Scientist: The target is a C39 family peptidase from an unclassified Sporosarcina.

Target sequence: MPFVKEFQGRSQFDTSIDPKFRSSACSPVTASVIIHDLNLPISRVPVNKLYKLLGTTRIGLFTWRFVHRLAKLLGDGWEVRKCTLSEVLGELENGRPVAAKFDKWFSFKWSGHYEFDYHWVPVIGYEKTADDVILAIHDNGSPSSPSTVRFVSYRKNQEVLSFVKISPKLKGH

Starting minibinder sequence: MVDLSSMSDDELYEYAGFDLEDFEDSLRQNKRQLRAMEDFARNAPLSPEDRAEAEELLKAFRAVVRRQERELRRRERRARQ

The predicted pose of the binder on its target:
Amino acid sequence: MPFVKEFQGRSQFDTSIDPKFRSSACSPVTASVIIHDLNLPISRVPVNKLYKLLGTTRIGLFTWRFVHRLAKLLGDGWEVRKCTLSEVLGELENGRPVAAKFDKWFSFKWSGHYEFDYHWVPVIGYEKTADDVILAIHDNGSPSSPSTVRFVSYRKNQEVLSFVKISPKLKGH
Amino acid sequence: MVDLSSMSDDELYEYAGFDLEDFEDSLRQNKRQLRAMEDFARNAPLSPEDRAEAEELLKAFRAVVRRQERELRRRERRARQ
């Protein structure tokens, strides 16, 4: 089962994060833990600043804005874009985490029941089954519980899931 | 390389190239999305519980848009100095 090794998750309710940001900080925390795992220089930017730089609000962050803002922050050496499940699996095989968003609200699936109504998390592993892919996510915690690894069904959540890959642009190897 | 962690918010915005036009575009897109969600809420066959949850989200989103409109006016005044 492919897993990103020694991934360091983080709670969006961590005391270093401004109280007014905590309940809507899942996107900048997801970005922060991924850029840290990739050992990128921007990883030293505090979550409070990243929250502002990504354009996060208390209703969250749209995928297109996450992609646009993060691509600019990482520069031309990095590709940031929405990707398919197949591409997610490829990134995980290469040891890179992938950003995932669950979003029933802005995708207009309001009556559905999903693992999360609205949440950004890093995907750090997967396991294929006969008819599903089980994603390992490093959840960003809650007010009452810490960041932990959780396992979620792709099939049960696919209508509200979107993924963003963050990959090096390698030329002239 | 440049130490991004020591930069002020304005310095980071300038380094990343996020300007007033980017803010205006983001606000325009938020308003478009809010309008679409309000239209959906009017027509959707929601349970009372789902409708209450949706209305709480819409309240929050309206507040976000109003705050961004105020911030846009503040930035426009600053740009005219």

Colleague: All structures and effects on binding here are computed predictions, not measurements.

Scientist: The first mutant has Y13L and E53K. Binder Y13 touches target L53 and hydrogen-bonds to the backbone of target K52, while binder E53 lies against target W105, near target D117. What happens?

Colleague: The pair is predicted to boost binding, and this becomes the working design. L13 loses the hydrogen bond but still touches target L53, and K53 meets target W105 and W110. Removing a negative charge near D117 may relieve repulsion, though neither swap can be credited alone.

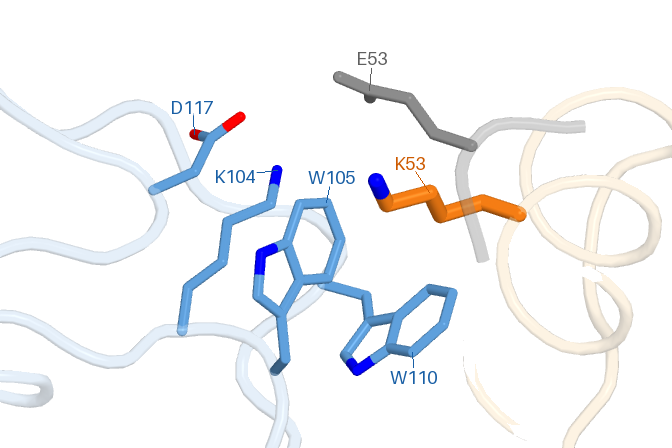
E53K is shown with the old side chain gray, the new one orange, and target K104, W105, W110 and D117 blue. Only one of the repeated predictions is pictured each time, with dashes for its possible hydrogen bonds; a bond that most other predictions lack is treated as absent in the text.

Scientist: Binder Q33 rests on target F62. What does Q33E do?

Colleague: It is computed to be favorable and joins the working design. E33 stays on F62 and adds a hydrogen bond to target W64. The carboxylate is probably a better acceptor for the indole NH than the amide is.

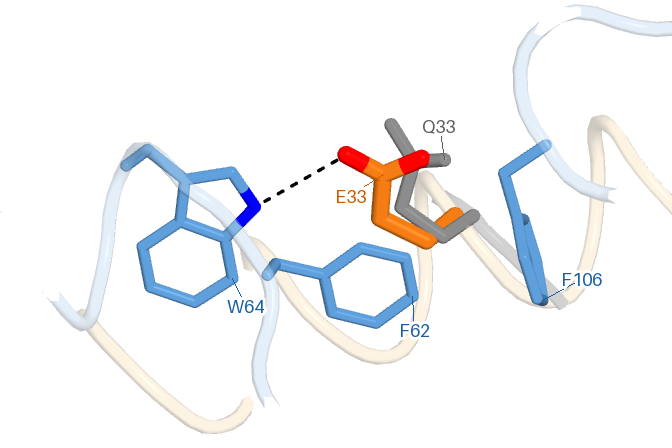
Q33E is shown with target F62, W64 and F106.

Scientist: How about L4A, E33D, R67K and Q68M? Binder L4 touches target I42, E33 holds target F62 and W64, R67 has no steady partner, and Q68 grazes target T57 and R65.

Colleague: Together they are predicted to diminish binding sharply. A4 touches target V45 instead, and K67 and M68 make no lasting contact. D33 keeps F62 but loses the bond to W64, perhaps because aspartate is too short. The other swaps may share the blame.

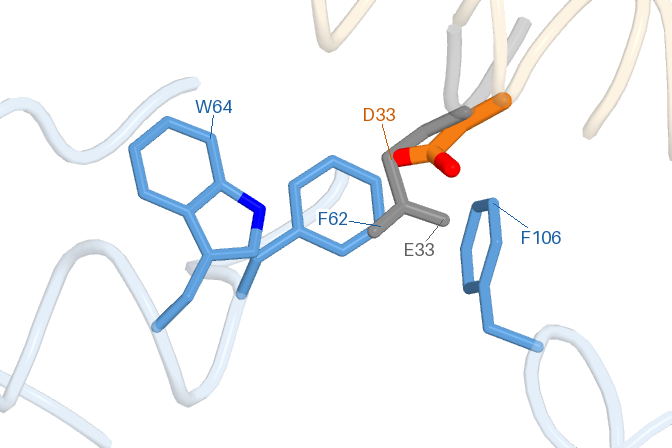
E33D is shown with target F62, W64 and F106.

Scientist: Binder D9 forms a salt bridge with target K52, and A60 brushes target R58 and I59. What comes of D9Q with A60D?

Colleague: Predicted binding is about the same, so neither is kept. Q9 lies against K52 without the bridge, while D60 forms one with R58. The gain and loss may cancel.

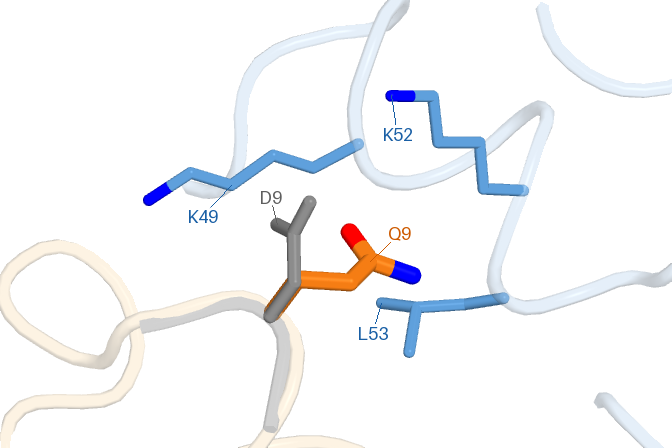
D9Q appears beside target K49, K52 and L53.

Scientist: Take G17D, F18L, M37Y and A60Y. In a binder loop, G17 grazes target K72 and F18 sits on target R69, K72 and L73. Binder M37 contacts target W105, F106, F108 and W110, and A60 skims target R58 and I59.

Colleague: This mutant is computed to be strongly unfavorable, and the binder shifts. D17 bridges to target R65, Y60 touches I59, and Y37 stays among the aromatics, hydrogen-bonding to the W105 backbone. L18 has no steady contact, so losing the phenyl ring may remove an anchor, although that swap is not isolated.

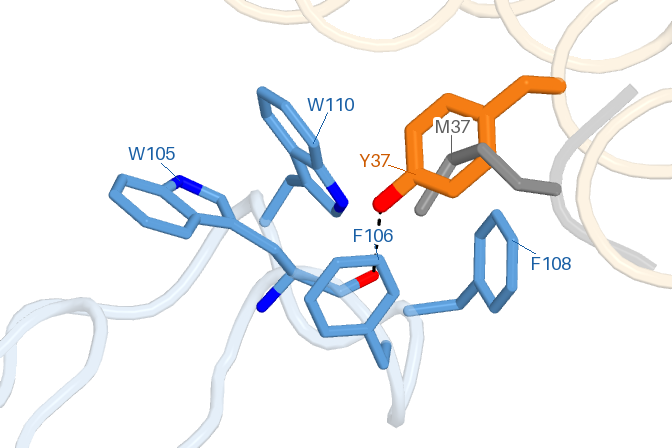
M37Y appears with target W105, F106, F108 and W110.

Scientist: Q29, in the binder's second helix, leans on target W64. And Q29N?

Colleague: That swap is predicted to diminish binding. N29 still touches W64, but binder N30 loses its contact with that ring and E33 its hydrogen bond. The shorter amide may unsettle these neighbors.

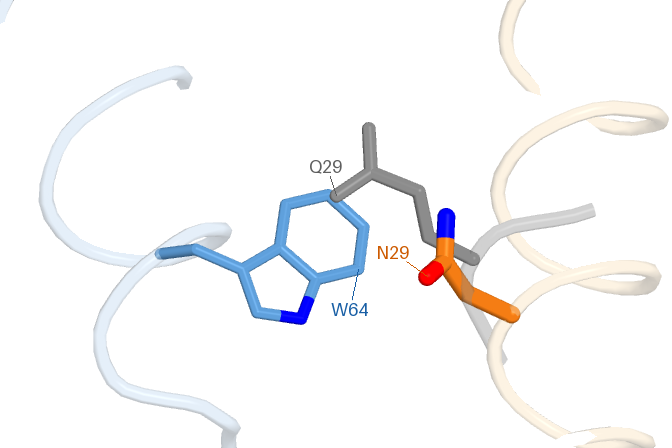
Q29N is drawn with target W64.

Scientist: Binder Q68 only brushes target T57 and R65. Does Q68D matter?

Colleague: It is computed to be roughly neutral and is not carried forward. D68 just grazes R65, probably too peripherally for the opposite charges to help.

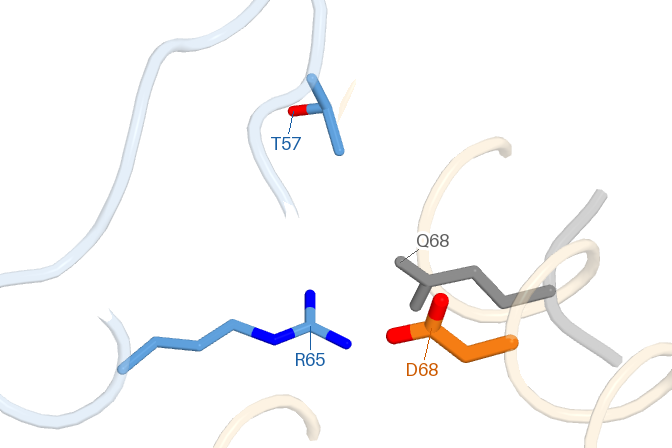
Q68D is drawn with target T57 and R65.

Scientist: What about N30F with E33W? Binder N30 touches target W64, while E33 hydrogen-bonds to it and rests on target F62.

Colleague: Predicted binding hardly changes, and the working design stays. F30 meets target F62 and R65, and W33 spreads over target F62, W64, F106 and F108. The broader aromatic packing may only repay the lost hydrogen bond.

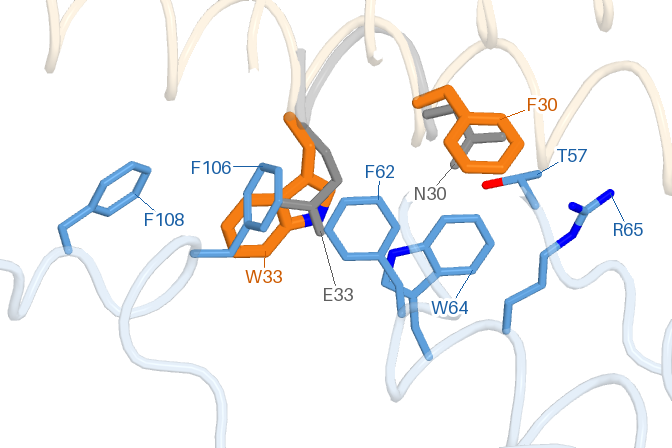
E33W and N30F are shown with target T57, F62, W64, R65, F106 and F108.

Scientist: A16, in the binder's first helix, lightly touches target K72 and L73. How does A16I fare?

Colleague: It is computed to be unfavorable. I16 presses on both residues, but binder F18 loses its contact with L73. The larger side chain seems to compete with F18 for space.

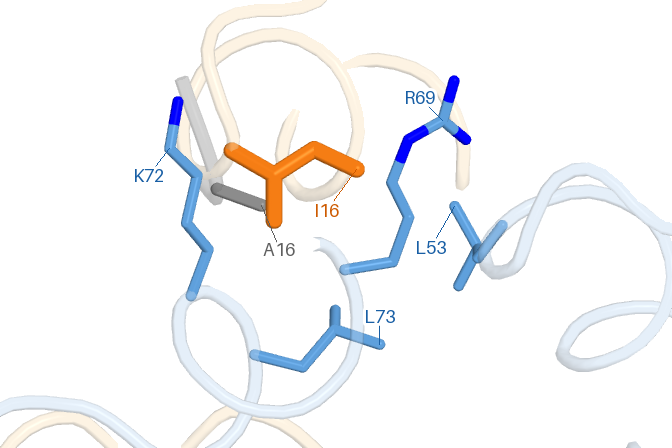
A16I is shown with target L53, R69, K72 and L73.

Scientist: Binder A36 touches target F108, and F40 lies against target F108 and W110. What do A36K and F40I do?

Colleague: They are predicted to diminish binding. Both new residues keep those partners, yet binder M37 loses F108 and E33 loses its bond to target W64. Branched isoleucine may fit the aromatic faces less well than a flat ring, though the lysine could contribute.

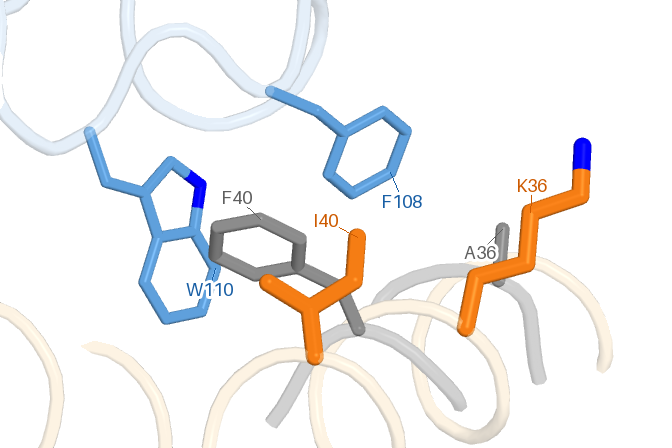
F40I and A36K appear with target F108 and W110.

Scientist: Suppose the swaps are F40R and F61Y. Binder F40 has target F108 and W110, while F61, in the third helix, contacts target I59, F62 and F106.

Colleague: The result is computed to be highly unfavorable. R40 and Y61 retain those partners, but binder M37 again loses F108 and E33 its hydrogen bond. Putting a charge and a hydroxyl into largely nonpolar patches may cost desolvation energy, with each one's share unknown.

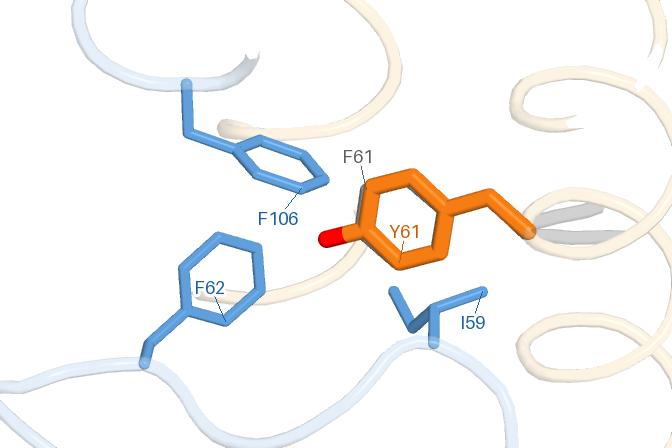
F61Y appears with target I59, F62 and F106.

Scientist: And the same F40R, beside target F108 and W110, paired with L57Q? Binder L57 touches target F106.

Colleague: This pair is predicted to diminish binding, though less severely. R40 keeps both rings and hydrogen-bonds to the F108 backbone, while Q57 moves to target W105. The new bond probably cannot make up for replacing hydrophobic side chains with polar ones.

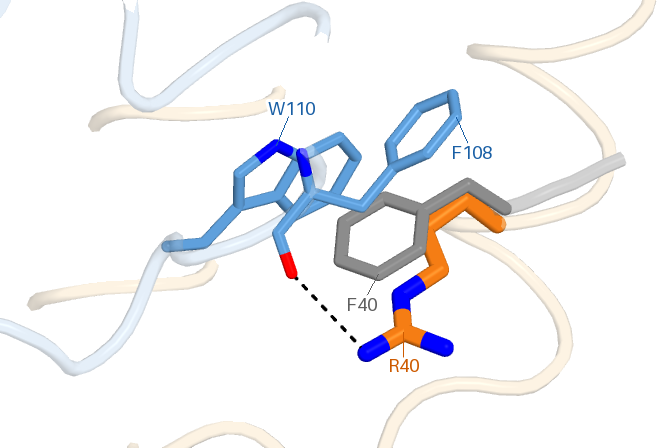
F40R is drawn with target F108 and W110.

Scientist: Next come F18V, A36F, D50N and A60F. Binder F18 sits on target R69, K72 and L73, A36 on target F108, and D50 on target W110, while A60 grazes target R58 and I59.

Colleague: They are predicted to diminish binding greatly, and the binder docks differently. V18 has no stable partner, F36 meets target F62, W64 and F106, N50 keeps W110, and F60 touches I59. Losing F18 again accompanies a displaced binder, but the added bulk elsewhere could also be responsible.

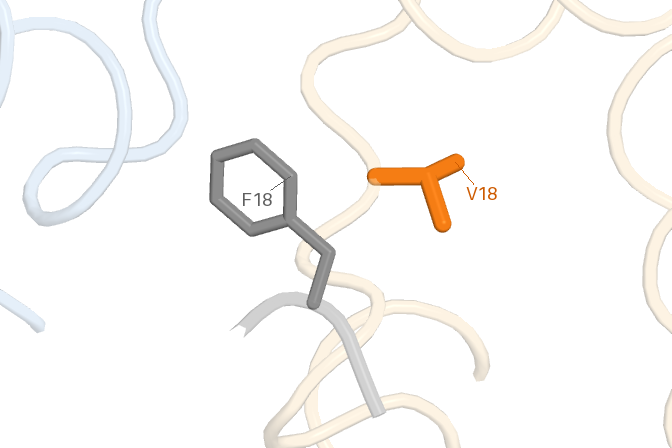
F18V is shown with the old binder laid onto the new pose and no target residue close enough to draw.

Scientist: Back at binder A16, with its light touch on target K72 and L73, what does A16L give?

Colleague: Leucine is computed to be unfavorable. It reaches target L53 and L73, and binder F18 loses L73, as it does with isoleucine. Both results suggest that bulk here crowds F18.

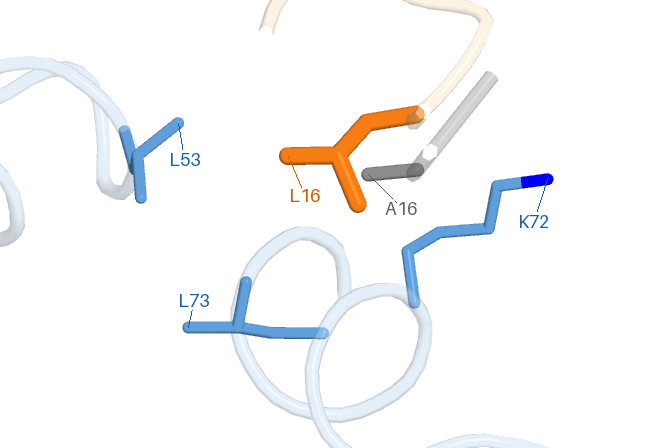
A16L is shown with target L53, K72 and L73.

Scientist: What of F40I with L46F? Binder F40 contacts target F108 and W110, and L46, in a binder loop, has no steady contact.

Colleague: That mutant is computed to be very unfavorable. I40 keeps both partners and F46 reaches W110, but binder M37 loses F108 and E33 its bond to target W64. The extra ring may distort packing around W110, although the contacts don't explain so large a drop.

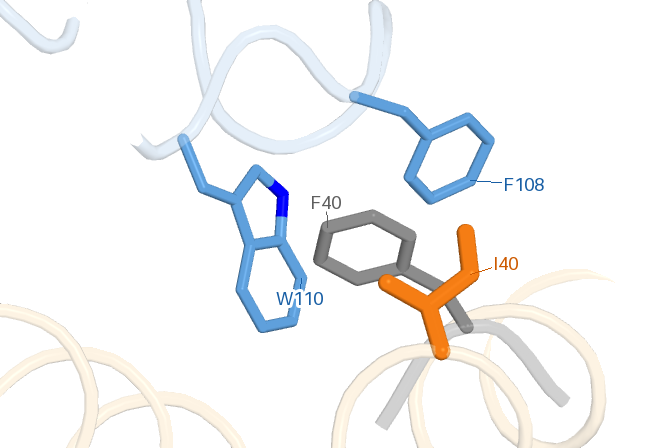
F40I is drawn with target F108 and W110.

Scientist: Binder Y15 makes no lasting contact with the target. What about Y15F?

Colleague: It is predicted to leave binding essentially unchanged and is not adopted. F15 finds no partner either, so the hydroxyl appears dispensable.

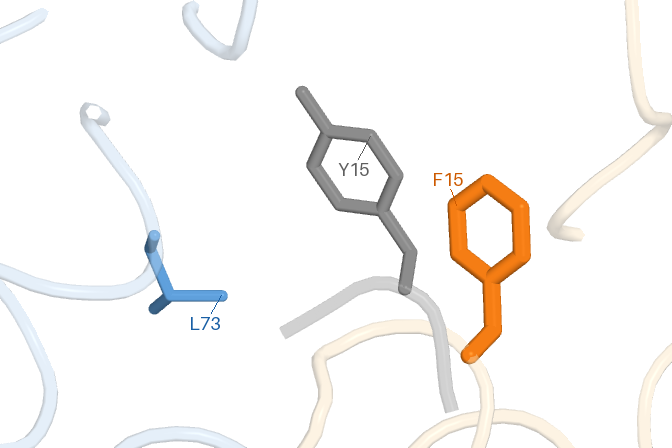
Y15F appears with target L73.

Scientist: And L46V alone, where the binder's leucine has no regular target partner?

Colleague: It is computed to be about neutral, so the working design stands. V46 touches target W110, as do binder A41 and A44, while binder M37 loses target W105 and F108. Packing seems merely to be redistributed.

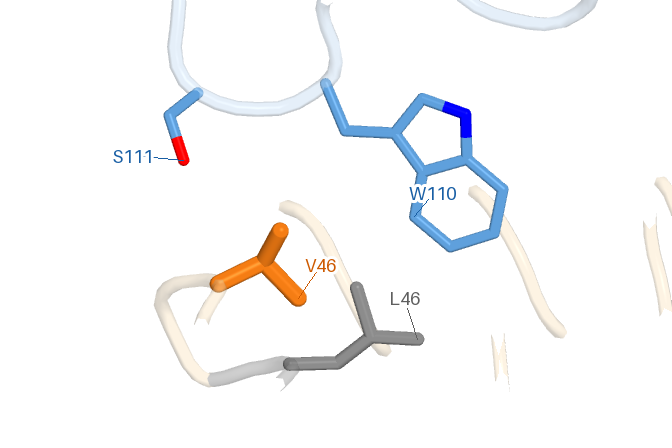
L46V appears with target W110 and S111.

Scientist: Consider D25W, Q29N, N30D and A36R, all in the binder's second helix. D25 has no steady contact, Q29 and N30 touch target W64, and A36 touches target F108.

Colleague: The combination is predicted to boost binding and becomes the working design. W25 lies against target W64 and H68, and D30 forms a salt bridge with target R65. N29 and R36 keep the old partners. The added ring and charge pair are plausible causes, though neither is isolated. Q29N is computed to be unfavorable alone, so its cost may be outweighed or removed by its new neighbors.

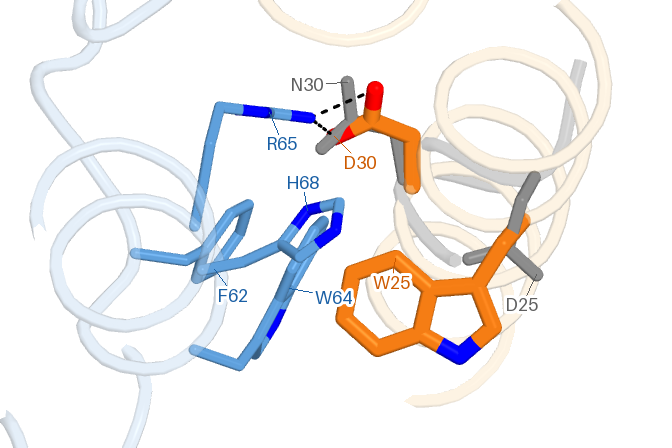
N30D and D25W are shown with target F62, W64, R65 and H68.

Scientist: Which design is best overall?

Colleague: That one, carrying Y13L, D25W, Q29N, N30D, Q33E, A36R and E53K. Together these are predicted to boost binding greatly over the start, with a confidently modelled interface.

Final sequence: MVDLSSMSDDELLEYAGFDLEDFEWSLRNDKRELRRMEDFARNAPLSPEDRAKAEELLKAFRAVVRRQERELRRRERRARQ

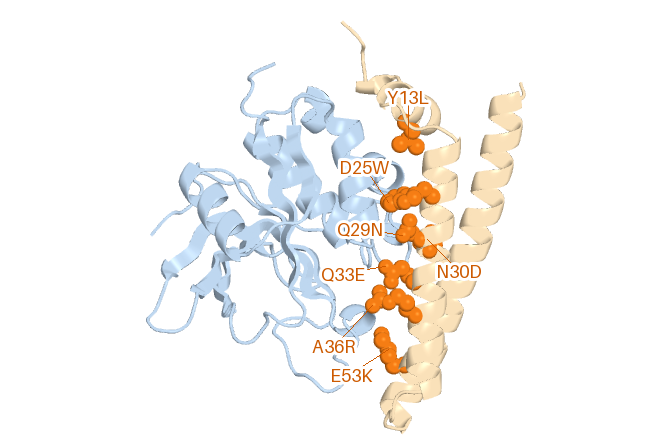
The whole final complex is shown with the target pale blue, the binder pale orange, and side chains that differ from the start as orange spheres.

Scientist: So what does this target want from a binder?

Colleague: The predictions favor hydrophobic side chains against the target's I59, F62, F106, F108 and W110, supplied by binder M37, F40, L57 and F61. Nearby, lysine at binder position 53 seems to suit target W105 and W110 while avoiding an acid near target D117.

Along the second helix, the favored design surrounds target W64 with a tryptophan at 25 and a glutamate at 33, the only swap computed to be favorable on its own. Binder acids D22 and D30 pair with target K72 and R65, respectively. Further along the interface, binder L12 and L13 cover target L53, and binder F18 rests on target H68, R69 and K72, with a small alanine at 16 apparently leaving it room.

The predictions argue against bulk at binder position 16. With less certainty, because those swaps come in groups, they also disfavor replacing F18 or F40, shortening E33, and making 57 or 61 more polar. Extra contacts alone are no guarantee of better predicted binding, especially when they displace existing ones.